Mutating a helical minibinder against a Streptomyces STAS domain protein

A phenylalanine at the end of a helix, flanked by a methionine and a tryptophan, was the landmark of the binding site on this STAS domain-containing protein from Streptomyces. The designed partner was a 64-residue minibinder with three helices. All structures and binding outcomes described here were computed, and none was measured in an experiment.

Target sequence: MRPLPDRAGWRAVGEITSATCPTWEQTLGQLTRRMNLPKEIVCHLEMSAVTFVDVAGASALAVAAQDLPAQRRIVIERPPATLPRLLDMFWPDLSVIEVVAR

Starting binder sequence: HKIPSFITEKEYEIIMKFLRKFYKKQLPGVSEEEIEAMAERMVASFTPEDAEVFLRSAREAERQ

The predicted pose of the binder on its target:
Amino acid sequence: MRPLPDRAGWRAVGEITSATCPTWEQTLGQLTRRMNLPKEIVCHLEMSAVTFVDVAGASALAVAAQDLPAQRRIVIERPPATLPRLLDMFWPDLSVIEVVAR
Amino acid sequence: HKIPSFITEKEYEIIMKFLRKFYKKQLPGVSEEEIEAMAERMVASFTPEDAEVFLRSAREAERQ
């Protein structure tokens, strides 16, 4: 995981599964702590280098998003198509997450 | 609800077990009967790619 150089957020790489979930959860923890600050209303998660996201990975993201204060946004950039599919299947009303497709 | 033709009976059982666990944790106030119906509807809507994602998720979860 690398911080983005030009905006608040991180770049994710590789697979996001239950096997890699501790690293993913750590990154999500850093994201949510940053978004509790008054000036950090929007954070970006760049995912063009992510090759796979399973149900555990999508669930961790959704849970983190649900815990955010009102009016926060997580912008998910260029994820694998399975991520927006899983979000639509299990968390269709989760408006805090905005997806920018590949 | 119909099982998609690209899912074997064994694969269906694996996916349903995973979905029951997931829905029970996600929706603690929902009856087991309603959870079963929700899972059946979900699987009926699967593409082959959906099935692959869920089978991989289920197998990884069993490693714990």

That landmark, Phe90, formed a hydrophobic surface with the target's Val55, Leu86, Met89 and Trp91. The binder covered it with Phe18, Leu19, Phe22, Tyr23 and Gln26 from its first helix, Met42 from the second, Phe46 from a loop and Phe54 from the third. The third helix also supplied polar contacts: Asp50 and Arg56 formed salt bridges with the target's Arg85 and Glu15, and Ser57 made a hydrogen bond to the backbone of the target's Val55. Each variant was built on the best design so far, called the parent sequence, and compared with it. Mutations always refer to the binder.

Changing Glu60 to His, in the third helix, lowered the predicted affinity. The glutamate had only grazed Ser18 and Ala19 in a target loop, whereas the histidine rested against the neighboring Thr17. That new contact did not explain the loss, and the starting design remained the parent sequence.

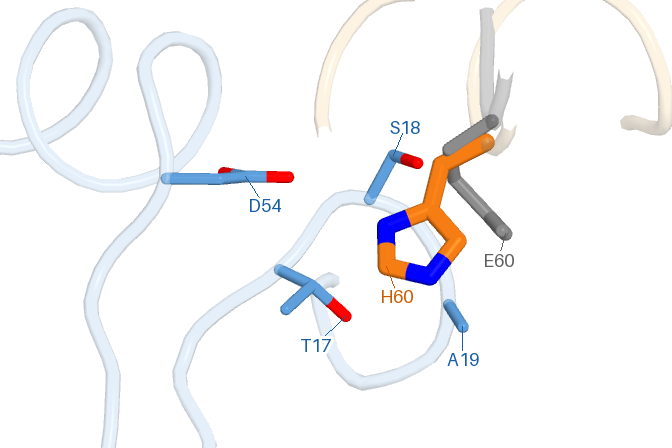
Glu60 to His beside the target's Thr17, Ser18, Ala19 and Asp54, with the old side chain in gray, the new one in orange and target residues in blue. The close-ups each come from a single predicted structure, whose polar contacts are dashed; the description keeps to bonds found in a majority of the models.

Gln26 to Met together with Glu60 to Ile gave a predicted gain. In the first helix, Gln26 had lain against the target's Trp91, while the methionine lightly brushed Ser59, Val63 and Trp91. Ile60 settled onto the target's Thr17, and the binder's Gln64 picked up a contact with Ala19. Isoleucine may suit the threonine's methyl group better than glutamate or histidine does, but the two mutations came together and neither could be credited alone. Both were carried forward.

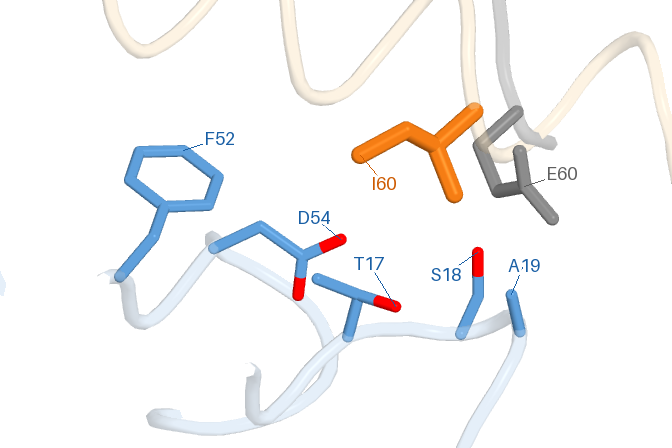
Glu60 to Ile, shown with the target's Thr17, Ser18, Ala19, Phe52 and Asp54.

Met42 to Leu, in the second helix, was predicted to stabilize the complex. Both side chains lay against the target's Met89 and Phe90, and in the variant the binder's Asp50 also reached Met89. Leucine is branched and less flexible than methionine, so it may have filled the same hydrophobic space at a smaller cost in mobility. This variant became the parent sequence.

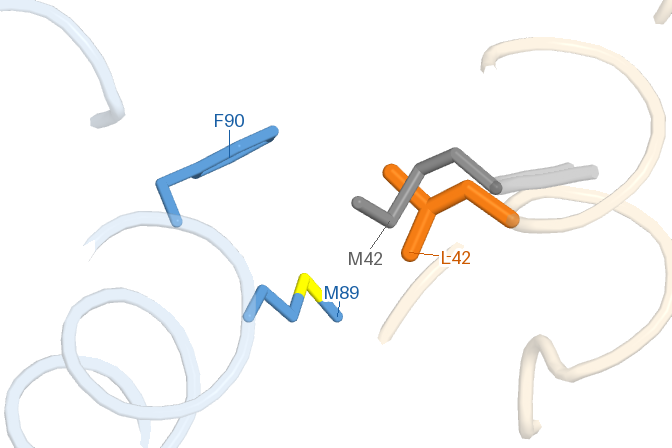
Met42 to Leu next to the target's Met89 and Phe90.

At the same position, Leu42 to Tyr was expected to make a much weaker binder. The variant could not be placed reliably on the target, so there were no new contacts to inspect. A space beside the target's Met89 and Phe90 that accepted methionine and leucine was probably too tight for a rigid ring with a polar tip. Leu42 stayed.

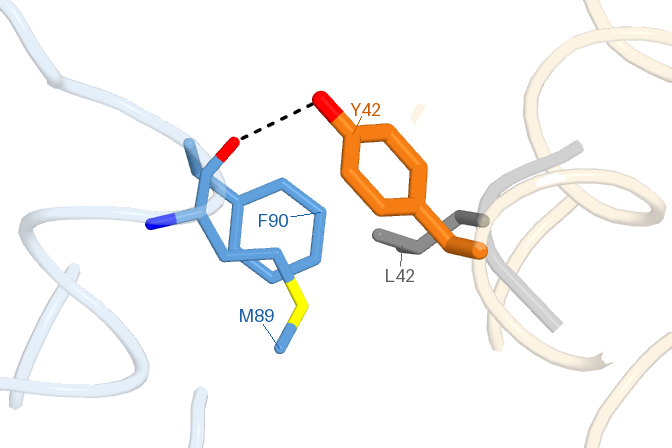
Leu42 to Tyr, with the target's Met89 and Phe90.

Predicted affinity fell with Leu19 to Met in the first helix. Either residue touched the target's Phe90, so the contacts offered no explanation. The extra flexibility of methionine may have counted against it, as suggested for position 42, and the leucine was retained.

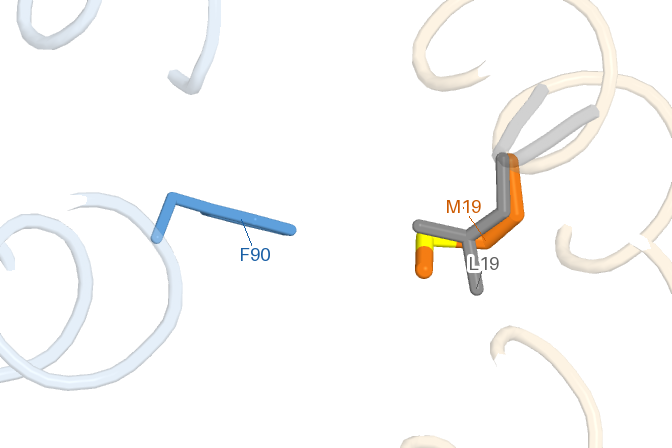
Leu19 to Met alongside the target's Phe90.

Met26 to His left the predicted affinity about where it was. In the current parent sequence the methionine leaned on the target's Trp91; the histidine instead made a hydrogen bond to Ser59. A nonpolar contact had apparently been traded for a polar one of similar worth, and Met26 was kept.

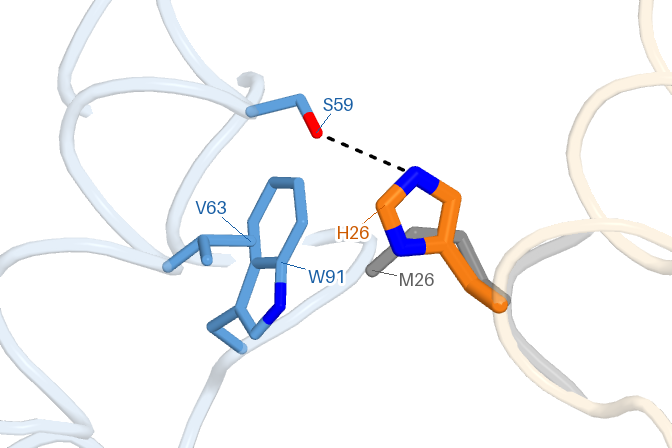
Met26 to His near the target's Ser59, Val63 and Trp91.

Phe18 to Leu, also in the first helix, brought a large predicted loss. The phenylalanine had reached the target's Val55, but the leucine found no lasting partner. The binder's Ser57 also lost both its contact with Val55 and its hydrogen bond to that residue's backbone, and a new contact between Ile60 and the target's Phe52 did not compensate. The ring therefore seemed to help seat the third helix as well as covering the valine. The mutation was dropped.

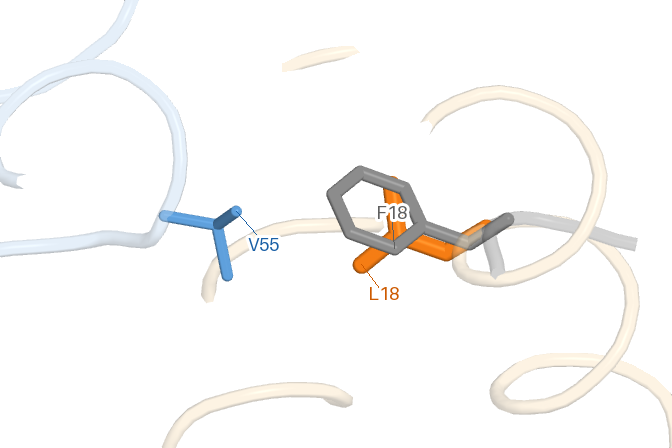
Phe18 to Leu, shown with the target's Val55.

With Glu49 to Asp, in the third helix, the predicted affinity was essentially unchanged. The glutamate had only skimmed the target's Thr82, and the shorter aspartate made no consistent contact. So marginal a contact seemed to be worth little, and the parent sequence stood.

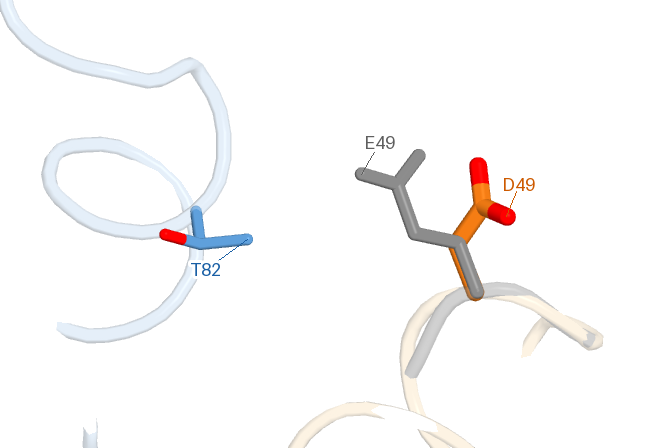
Glu49 to Asp near the target's Thr82.

One residue along, Asp50 to Ser was predicted to destabilize the complex severely. The aspartate had formed the salt bridge with the target's Arg85 and touched Met89, whereas the variant had no dependable binding arrangement. Serine is short and uncharged, so losing the ion pair was the likely cause. Asp50 was retained.

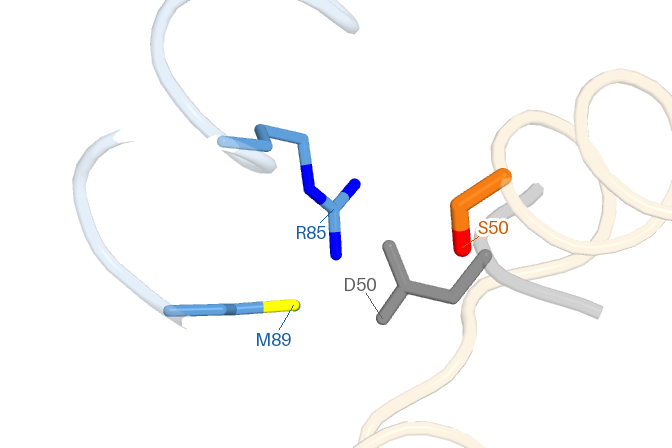
Asp50 to Ser, with the target's Arg85 and Met89.

The combination of Phe18 to Thr and Phe54 to Tyr had a far lower predicted affinity. Phe18 had covered the target's Val55, and Phe54 had sat centrally among Val55, Leu86, Met89 and Phe90. The variant's position on the target was too uncertain to assign contacts. Threonine removed the ring that leucine had already failed to replace, and tyrosine would bring a hydroxyl into nonpolar surroundings. Either could have been responsible, and neither was kept.

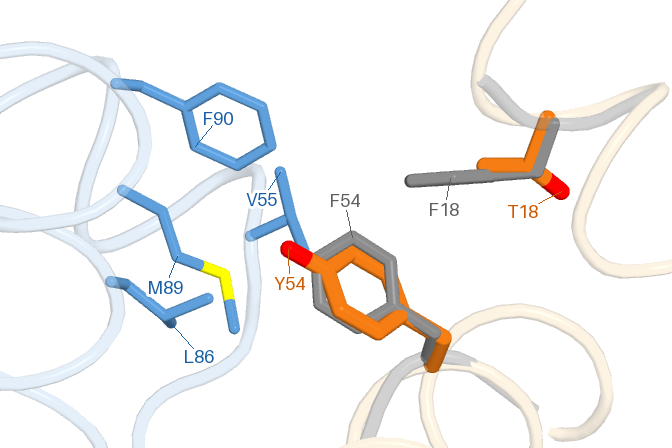
Phe54 to Tyr and Phe18 to Thr, laid onto the earlier design's pose, with the target's Val55, Leu86, Met89 and Phe90.

Asp50 to Trp was expected to be a much weaker binder than the parent sequence. No trustworthy complex emerged, so nothing showed whether the indole could use the target's Met89 or Arg85. Since a small side chain and a large one had now fared similarly, the missing negative charge was the simplest shared explanation. The aspartate again stayed.

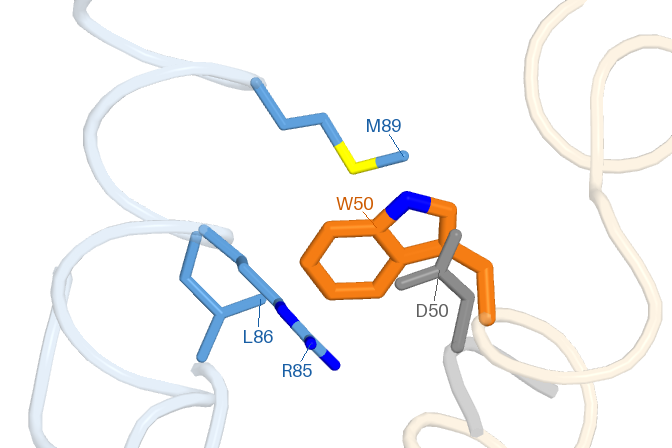
Asp50 to Trp beside the target's Arg85, Leu86 and Met89.

Phe18 to Tyr produced no appreciable predicted gain or loss. The tyrosine lay against the target's Val55 just as the phenylalanine had. Set beside the leucine variant, this suggested that the position needed the reach and flat face of an aromatic ring and had room for a hydroxyl. The parent sequence kept Phe18.

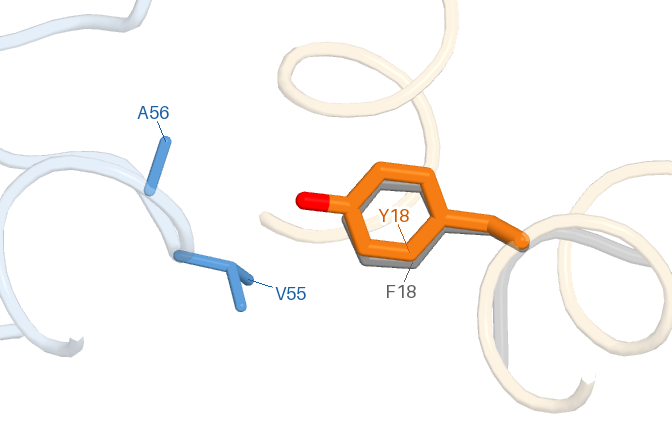
Phe18 to Tyr, with the target's Val55 and Ala56.

For Val53 to Leu, in the third helix, the predicted affinity was higher. The valine had touched only the target's Thr82 in the parent sequence, while the leucine reached Phe52 and Leu86 as well. The longer side chain plausibly extended the hydrophobic interface, and leucine also favors a helix more than valine does. The gain came even though the binder's Leu19 slipped away from the target's Phe90, and Met26 from Trp91. Leu53 was carried forward.

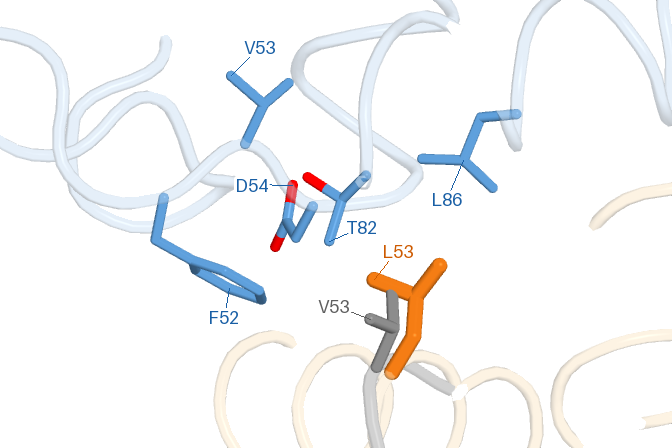
The binder's Val53 to Leu among the target's Phe52, Val53, Asp54, Thr82 and Leu86.

Pairing Arg56 to Trp with Gln64 to Lys led to a steep predicted loss. In the third helix, the tryptophan preserved the arginine's contact with the target's Phe52 but could not make its salt bridge with Glu15. At the binder's C-terminus, the lysine gave up the glutamine's contacts with the target's Ser18 and Ala19. The broken salt bridge was a reasonable suspect, although the two effects were not separated. Both mutations were discarded.

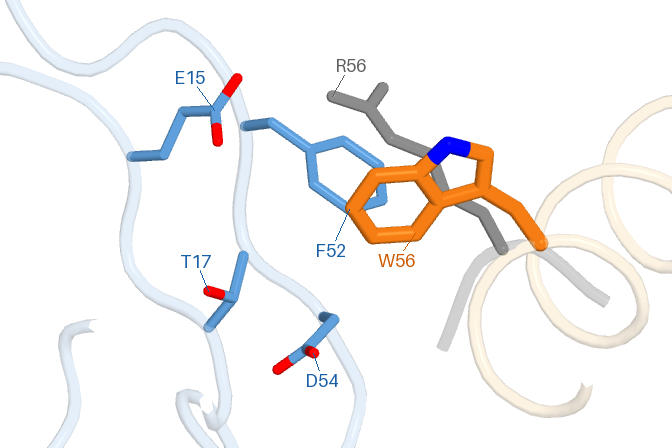
Arg56 to Trp, shown with the target's Glu15, Thr17, Phe52 and Asp54.

Ile7 to Val with Glu13 to Arg made little difference to predicted binding. Position 7 lay in a loop and position 13 in the first helix, and neither engaged the target persistently before or after mutation. That probably explained why even a charge reversal was tolerated. The parent sequence was unchanged.

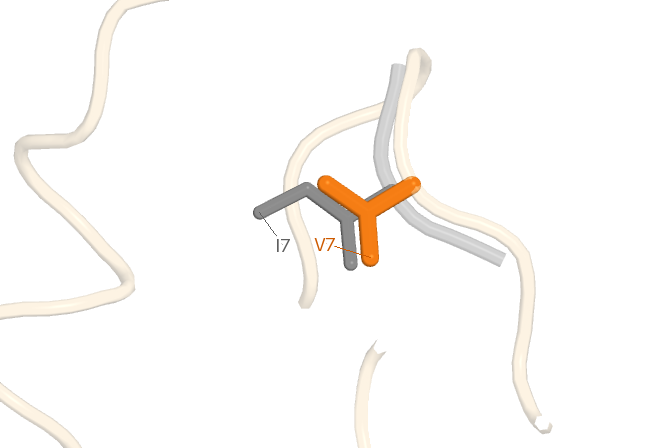
Ile7 to Val, with no target residue close enough to be drawn.

A variant carrying Ser45 to Glu and Ala61 to Leu was predicted to bind about as well as the parent sequence. Ser45, in the second helix, had just grazed the target's Arg85, but the glutamate formed no stable contact despite its complementary charge. In the third helix, Leu61 brushed the target's Ser18 as lightly as the alanine had. The binder's Asp50 also lost its contact with Met89. Neither mutation was adopted.

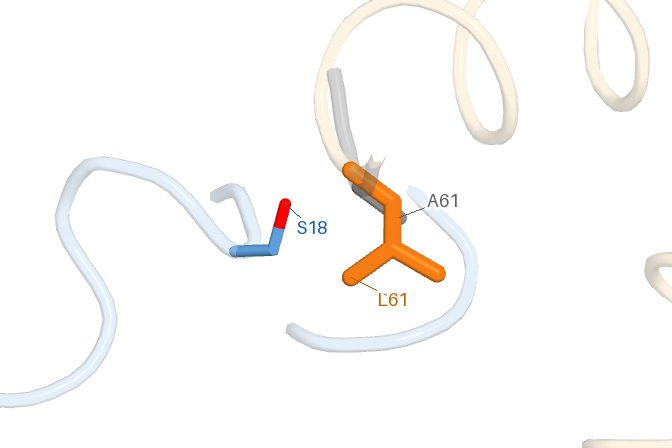
Ala61 to Leu near the target's Ser18.

The best design overall thus carried Gln26 to Met, Met42 to Leu, Val53 to Leu and Glu60 to Ile. It was expected to be a much stronger binder than the starting design, and its interface was modelled with confidence.

Final binder sequence: HKIPSFITEKEYEIIMKFLRKFYKKMLPGVSEEEIEAMAERLVASFTPEDAELFLRSARIAERQ

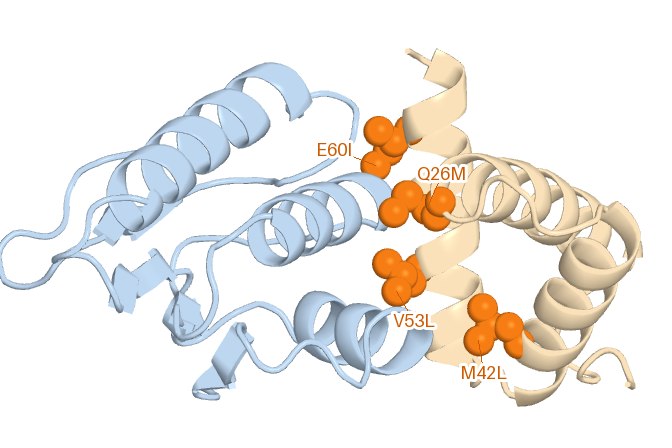
The final complex, with the target in pale blue, the binder in pale orange and the side chains that differ from the start as orange spheres.

The predictions favored a binder that covered the target's Val55, Leu86, Met89, Phe90 and Trp91 with closely fitting hydrophobic side chains. The binder's Phe54 sat at the center, supported by Phe22, Tyr23 and Phe46, although none of these was tested alone. Position 18 called for an aromatic ring against the target's Val55. Leucine was preferred at position 42, against Met89 and Phe90, at position 53, against Phe52, Thr82 and Leu86, and over methionine at position 19.

Around this core, the predictions favored keeping Asp50 opposite the target's Arg85 and, less certainly, Arg56 opposite Glu15, along with the hydrogen bond from Ser57 to the backbone of Val55. Ile60 and Gln64 covered the target loop from Thr17 to Ala19, though their individual worth was unresolved. The changes to avoid were tyrosine at position 42, loss of the ring at 18, loss of the acid at 50 and, to a lesser degree, histidine in place of glutamate at 60.